# Side-chain changes in a nanobody directed at a YlxR domain protein

The target was a YlxR domain-containing protein from the Terrabacteria group, and the sequence used may represent one domain of it. The site was a largely helical surface on which a methionine and a tyrosine lay among many charged and polar residues. All structures and outcomes described here were computed, and none was measured.

Target sequence: MKAKKVPLRQCIGCMEGKPKKELIRIVRTPDGEIKIDRTGKAAGRGAYLCDCMECLNKAQKKKALNRAFQQDIGDEIYGKLYEELKNNG

Starting nanobody (VHH) sequence: QLQLVESGGGLVQPGGSLRLSCEASGFTSNIDNVYWYRQAPGKQRELVAFITSSGSTYYADSVKGRFTISRDNAKNTVYLQMNSLRPEDTAIYYCVTAVDVNGKFRAYWGKGTPVTVSS

Predicted structure:
């Protein structure tokens, strides 16, 4: 059986479409928690981001997560997101 | 052209203090968000702290209460005051900023300043 094509998602930082598996998913759970969902299966509203600090920094400066989740996203949430990035350059 | 230069690292005993500096040169405006990362031998790089252009700060749990980040925009410099140092703080410390250069958002990393905490 041949592998199925990986769906594309838009990174909220750079706005480029990339294979879903090249992105990290940031989810707001039904309980209101905002976290990285590495499984892709967590319930809740999601946003996608390149796993790099350039894209997270760009999303932070333009408040892309505030718009995606319709709430203020504070520095503590961004700090945890920066800590979970695998390759920072 | 565009450079970040860290300084202030060295050898210090447990319980001691060091103040790291990250000076930006070649930039025509104030540097934006600045991040301190560190990497110990055999470990992944980890975020230590950041300060935003507006002066808001974040600290990793492992350094909270012991480290203080600050900025002096007149000098285009960011500082990391490290107090109550422990052997586990031993690492190379890097400062990082991201800037918009010709419409492209790029991260610039310093070459690092080593910190050794040892008796």
């Amino acid at each position: 059986m041949k592998a199925k094509k990986v769906p594309l998602r838009q990174c909220i930082g750079c706005m480029e479409g990339k294979p879903k598996k090249e992105l990290i998913r940031i989810v707001r759970t039904p309980d209101g928690e905002i976290k990285i969902d590495r499984t892709g299966k967590a319930a809740g509203r999601g946003a996608y981001l390149c796993d790099c600090m350039e894209c997270l920094n760009k999303a932070q400066k333009k408040k892309a997560l505030n718009r995606a989740f319709q709430q203020d996203i504070g520095d503590e949430i961004y700090g945890k997101l920066y800590e979970e990035l695998k390759n920072n350059g | 052209q565009l450079q970040l230069v860290e300084s202030g690292g060295g050898l210090v005993q447990p319980g001691g203090s060091l103040r790291l500096s990250c000076e930006a040169s070649g930039f025509t405006s104030n540097i934006d968000n600045v991040y301190w990362y560190r990497q110990a031998p055999g470990k992944q790089r980890e975020l230590v702290a950041f300060i935003t252009s507006s002066g808001s700060t974040y600290y990793a749990d492992s350094v909270k209460g012991r480290f203080t980040i600050s900025r002096d925009n007149a000098k285009n410099t960011v500082y990391l005051q490290m107090n109550s140092l422990r052997p586990e703080d031993t690492a190379i410390y890097y400062c990082v900023t991201a800037v918009d250069v010709n419409g492209k958002f790029r991260a610039y990393w310093g070459k690092g300043t080593p910190v050794t905490v040892s008796s």

Residues were numbered sequentially along each chain, without an antibody numbering scheme. In the starting model, the binder's CDR1 loop met target Met53, Asn57, Gln60, Lys61 and Tyr82. CDR2 lay along the target from Asp75 to Glu83, CDR3 lay from Met53 to Lys61, and framework residues added further contacts. Each candidate was made from, and compared with, the parent sequence, meaning the best design up to that point.

## CDR3 at target Met53 and the margins of the interface

With V96L, the binder was predicted to hold the target less firmly. Valine and leucine at this CDR3 position both rested against target Met53, but binder Trp109 lost its contact with that methionine and binder Tyr37 lost target Asn88. The longer side chain may have displaced the neighbouring framework from the target. Val96 was retained.

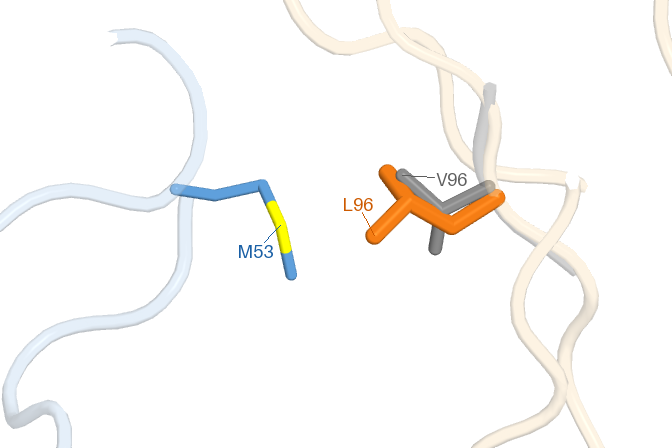
V96L beside target Met53, with the old side chain in gray, the new one in orange and the target residue in blue. Here and below, any dashes link polar atoms that lie close in one sampled model; some don't hold up in repeat predictions, and the text doesn't count them.

S56G gave a better predicted binder. This CDR2 residue only grazed target Asp75 before and after, while binder Tyr35 gained a hydrogen bond to target Gln60 and binder Phe50 reached target Gly79. Glycine permits backbone conformations unfavourable to serine, which may have let the loop settle. The change was carried forward.

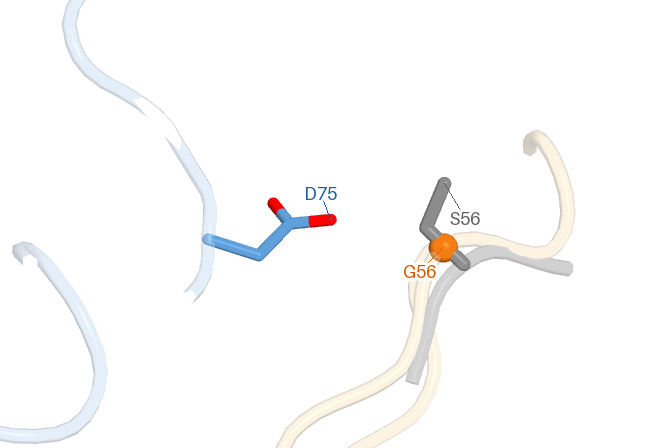
S56G beside target Asp75.

When N30G and V99A were made together, the binder was expected to bind better. Neither position, in CDR1 and CDR3 respectively, kept a consistent hold on the target in either form. The contacts therefore did not explain the gain, and neither change could be credited alone. Both entered the parent sequence.

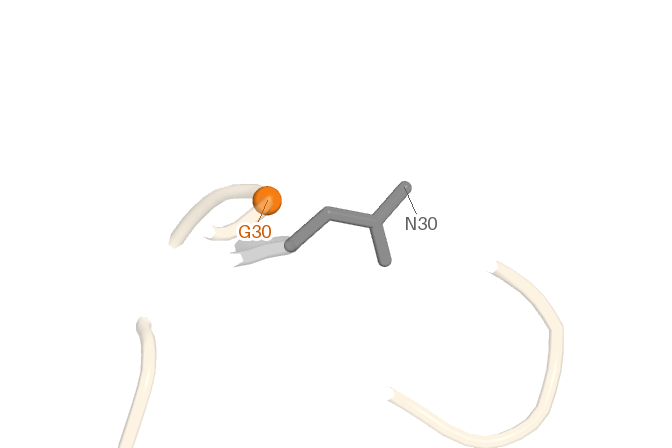
N30G, with no target residue near enough to be drawn.

## The CDR2 and CDR3 contact surfaces

The predicted result of T52R with G56R was, in short, far worse. In the parent sequence, both CDR2 residues lay lightly against target Asp75, and binder Thr52 also brushed target Gln60. The candidate could not be placed reliably on the target. Although arginine can pair with aspartate, two such long side chains may have crowded this edge. Neither was kept.

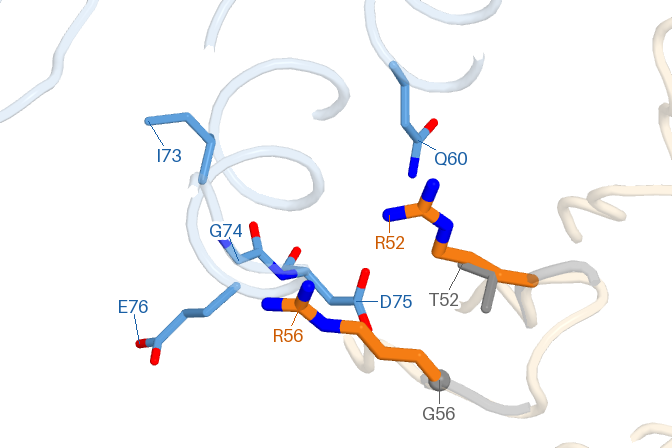
T52R and G56R overlaid on the parent pose, near target Gln60, Asp75 and Glu76.

With Y58L and A98Y, the modelled binder held the target far less firmly. Binder Tyr58 in CDR2 had covered target Glu76, Gly79 and Glu83 and formed a hydrogen bond to Glu83, while binder Ala98 in CDR3 had met target Asn57. No dependable binding arrangement emerged for the candidate. Loss of the tyrosine ring and hydroxyl, added bulk at position 98, or both could have been responsible, and the pair was discarded.

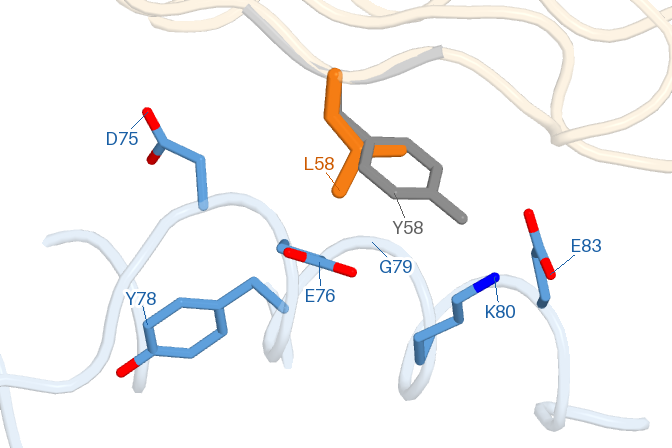
Y58L overlaid on the parent pose, near target Glu76, Gly79 and Glu83.

F50R with F105W produced a far worse predicted binder. Binder Phe50 in CDR2 had lain against target Asp75, Tyr78, Gly79 and Tyr82, and binder Phe105 in CDR3 against target Lys58 and Lys61. The new complex was too uncertain for contacts to be assigned. Arginine may have been a poor substitute for a ring beside the target tyrosines, or tryptophan may have been too large. The parent sequence stood.

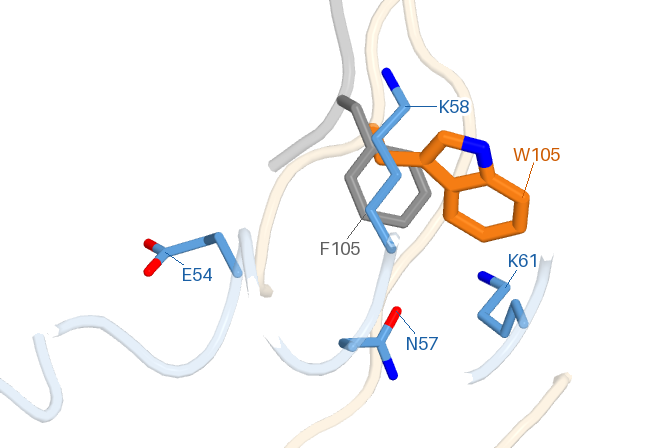
F105W overlaid on the parent pose, near target Glu54, Asn57, Lys58 and Lys61.

When A98V and F105T were introduced into CDR3, the binder was predicted to bind better. At position 98, alanine had reached only target Asn57, whereas valine also met Met53 and Glu54. At position 105, threonine kept target Lys58 and exchanged Lys61 for Glu54. The hydrogen bond to target Gln60 passed from binder Tyr35 to Asn33, and binder Leu47 lost target Gly79. Valine plausibly filled space beside the methionine, and a small polar residue may have suited the charged surface nearby, but neither effect was isolated. Both changes were carried forward.

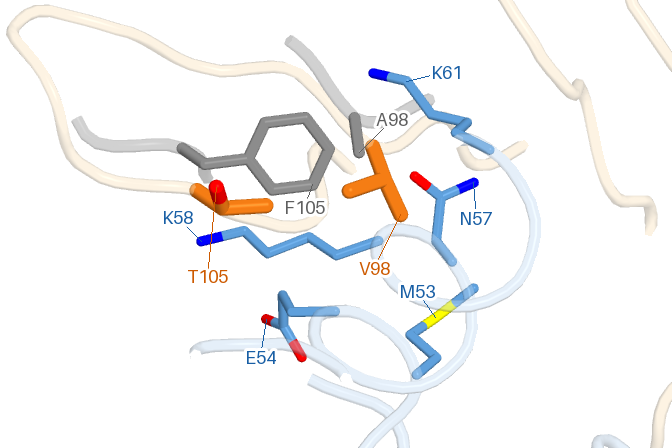
A98V and F105T with target Met53, Glu54, Asn57, Lys58 and Lys61.

Put briefly, the prediction for T52E with V98Y was far worse. Binder Thr52 had skimmed target Gln60 and Asp75, and binder Val98 had fitted against target Met53, Glu54 and Asn57. The candidate had no well-defined position on the target. Glutamate may have been repelled by Asp75, with the bulky tyrosine possibly adding strain. Neither change was adopted.

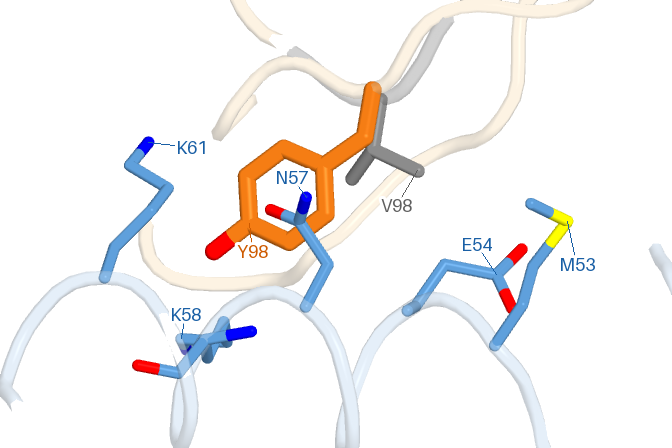
V98Y overlaid on the parent pose, near target Met53, Glu54 and Asn57.

With Y58R and R106K, the binder was computed to hold the target far less firmly. Arginine at position 58 still met target Glu76 and Gly79, but it lost the packing and hydrogen bond with Glu83 and brought a positive charge close to target Lys80. Binder Phe50 also lost target Tyr78 and Tyr82. These costs apparently outweighed relief of a like-charge approach between binder Asp61 and target Glu76. Position 106 in CDR3 only grazed target Glu54 in either form. The pair was rejected.

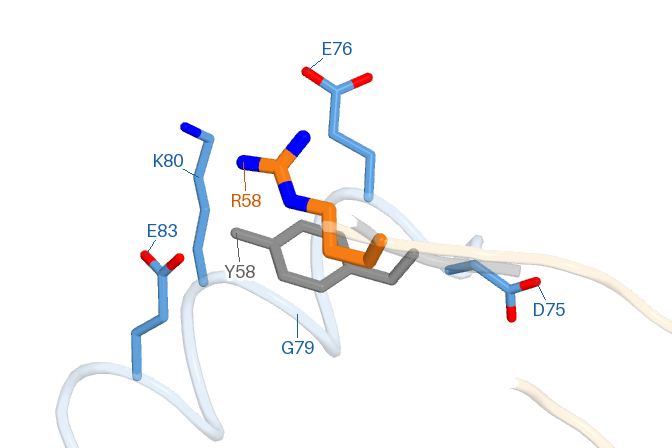
Y58R with target Glu76, Gly79, Lys80 and Glu83.

R106K alone gave essentially no change in predicted binding. Lysine preserved both the positive charge and the marginal contact with target Glu54. This pointed to Y58R as the main cause of the preceding loss. The parent sequence kept Arg106.

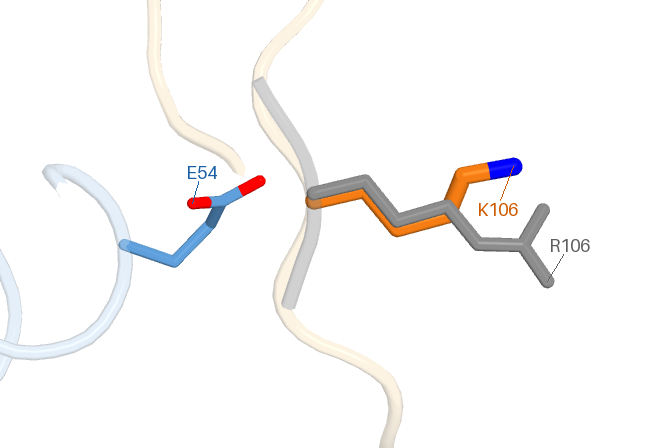
R106K beside target Glu54.

## CDR3 along target Met53 to Lys58, with position 52 of CDR2

When V98Y and A107K were combined, the binder was expected to bind worse. Tyrosine kept valine's contacts with target Met53, Glu54 and Asn57 and added a hydrogen bond to the Glu54 backbone. Binder Ala107 had sat against target Met53 and Glu54, with a backbone hydrogen bond to the latter, whereas lysine merely brushed target Asn88 and Gly89. Loss of that close fit was a plausible cause, though it was not tested alone. Both changes were dropped.

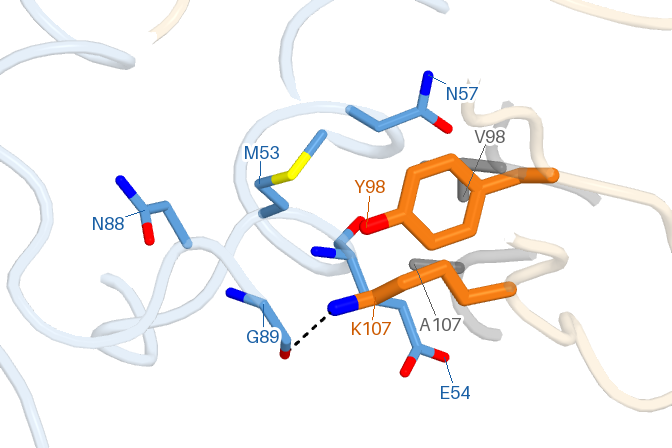
V98Y and A107K with target Met53, Glu54, Asn57, Asn88 and Gly89.

In a word, the computed outcome of T52R with V98P was worse. Arginine turned a glancing contact with target Asp75 into a salt bridge, while proline kept target Met53 and Asn57 but lost Glu54. Proline's constraint on the backbone or the cost of accommodating arginine may have outweighed the new charge pair. The parent sequence was unchanged.

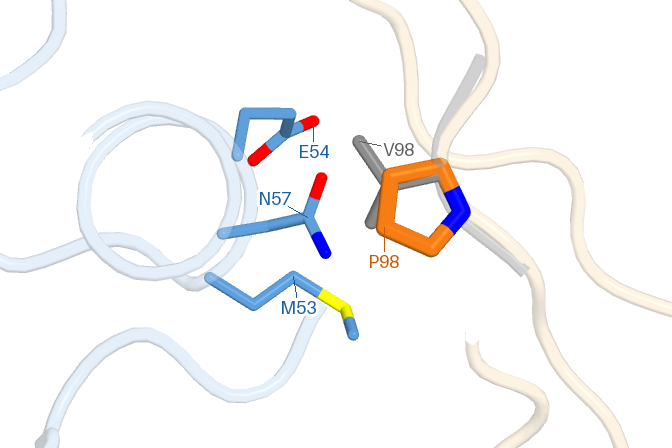
V98P with target Met53, Glu54 and Asn57.

With V98F, the binder was predicted to hold the target about as firmly. Like valine, phenylalanine met target Met53, Glu54 and Asn57. Binder Trp109 gained contact with Met53 as binder Tyr35 and Val96 lost it, and the hydrogen bond to target Gln60 moved from binder Asn33 to Tyr35. The ring seemed to redistribute packing without improving it, and Val98 stayed.

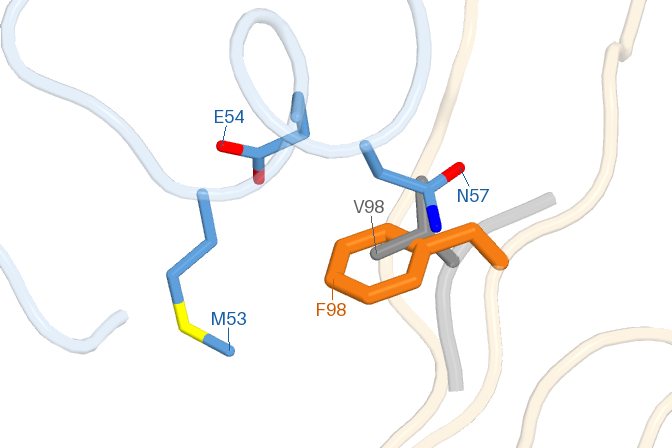
V98F with target Met53, Glu54 and Asn57.

D100E with R106K brought no appreciable change in modelled binding. Neither acidic residue at binder position 100 engaged the target consistently, and position 106 remained at the fringe of target Glu54. Both changes conserved charge outside the main contact surface, which probably accounted for the result. Neither was carried forward.

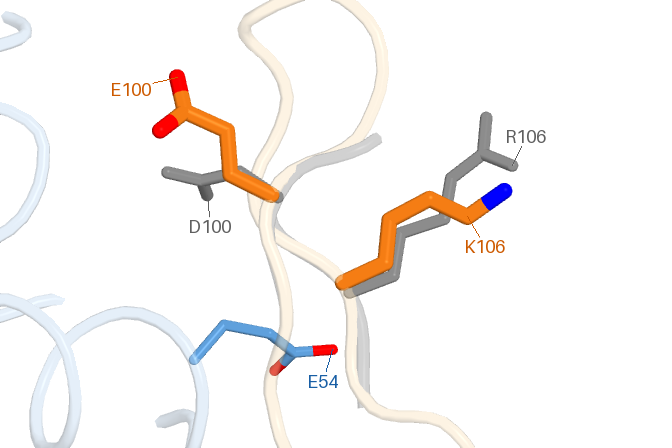
D100E and R106K, shown with target Glu54.

When R106K was paired with A107P, the binder was expected to bind about equally well. Lysine again only skimmed target Glu54. Proline retained alanine's packing against target Met53 and Glu54 and reached Gly89, but the backbone hydrogen bond to Glu54 disappeared, as did binder Thr105's contact with that residue. Compact nonpolar packing may have offset these losses. The parent sequence was retained.

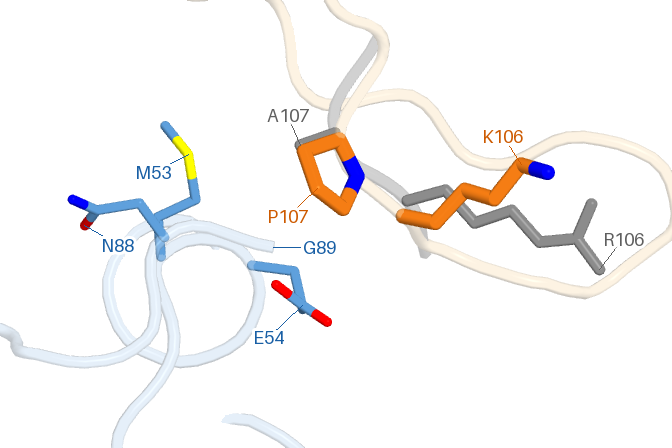
R106K and A107P with target Met53, Glu54, Asn88 and Gly89.

The predicted effect of T105N was, in a word, neutral. Threonine's packing against target Glu54 and Lys58 gave way to a hydrogen bond from asparagine to the Glu54 backbone, and binder Asp100 gained a salt bridge with Lys58. The exchange appeared roughly even, and Thr105 was kept.

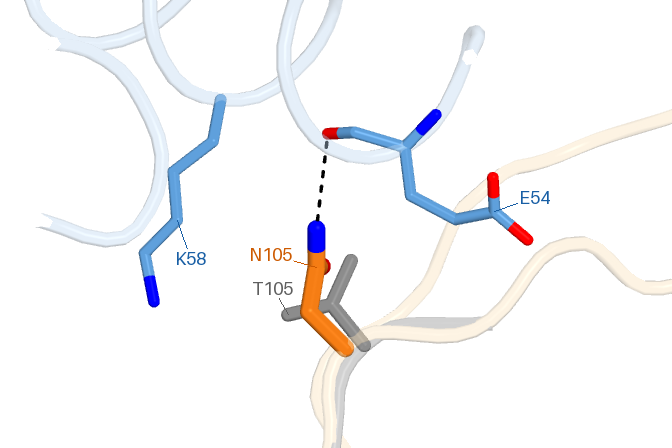
T105N with target Glu54 and Lys58.

With T52L and V98F, the modelled binder held the target less firmly. Leucine, like threonine, made only slight contact with target Gln60 and Asp75. Phenylalanine kept valine's partners, with binder Tyr35 and Val96 again losing target Met53 and Tyr35 taking over the bond to Gln60. New framework contacts, from binder Arg45 to target Asn88 and binder Leu47 to target Gly79, did not compensate. Because V98F alone had been neutral, T52L was the likelier liability, at least in this pairing, although its own contacts did not show why. Neither change was kept.

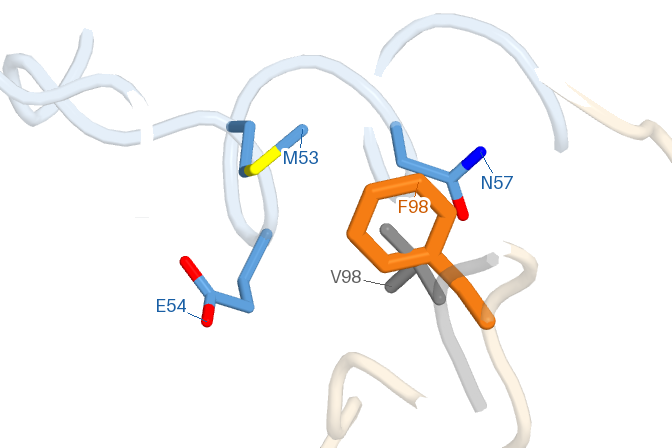
V98F beside target Met53, Glu54 and Asn57.

## CDR1 at target Tyr82 and CDR2 at target Asp75

Y35I with G56F gave a worse predicted binder. Binder Tyr35 had lain against target Met53 and Tyr82 and formed hydrogen bonds to Asn57 and Tyr82, whereas isoleucine kept only the Tyr82 packing. Phenylalanine at position 56 pressed against target Asp75 and Glu76, where glycine had hardly reached Asp75. Binder Leu47, Thr52 and Tyr58 gained contacts, but binder Phe50 lost target Asp75 and Tyr78, and binder Asp32 no longer packed against target Lys61. The added packing apparently could not replace what was lost, though the two changes were not separated. The parent sequence stood.

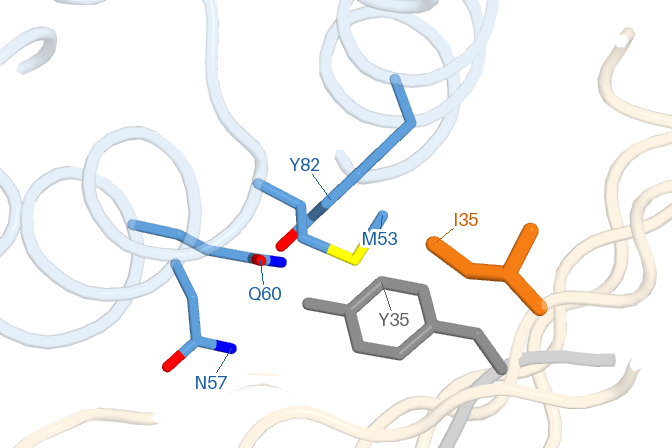
Y35I with target Met53, Asn57, Gln60 and Tyr82.

## The interface as a whole

The best design carried N30G, S56G, A98V, V99A and F105T. It was predicted to bind far better than the starting nanobody, and its interface was modelled with confidence.

Final sequence: QLQLVESGGGLVQPGGSLRLSCEASGFTSGIDNVYWYRQAPGKQRELVAFITSSGGTYYADSVKGRFTISRDNAKNTVYLQMNSLRPEDTAIYYCVTVADVNGKTRAYWGKGTPVTVSS

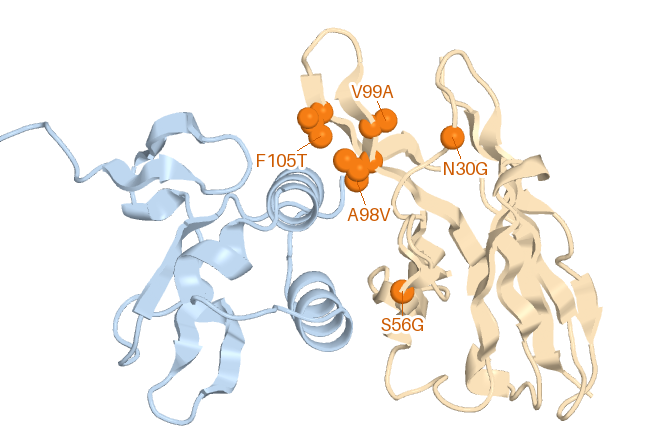
The whole final complex, with the target in pale blue, the binder in pale orange and the side chains that differ from the start as orange spheres.

The predictions favoured an aromatic core on the binder: Tyr35 spanning target Met53, Asn57 and Tyr82, Phe50 against target Tyr78, Gly79 and Tyr82, and Tyr58 lying over target Gly79 while bonding to Glu83. Every candidate that replaced one of these rings fared worse, although each carried a second change. Polar contacts surrounded this core, with binder Asp32, Asn33 and Lys64 paired with target Lys61, Gln60 and Glu76, respectively.

Around target Met53, the models favoured compact nonpolar binder residues, namely Val96, Val98 and Ala107, with phenylalanine tolerated at 98 and proline at 107. A small polar residue, threonine or asparagine, suited position 105, and glycine was preferred at 56. Charge-conserving changes at 100 and 106 made little difference.

The predictions argued against leucine at binder position 96 and a positive charge at 58, close to target Lys80. On the weaker evidence of paired changes, they also disfavoured replacing Thr52, adding bulk at 56, and placing long basic side chains at 50 or 107.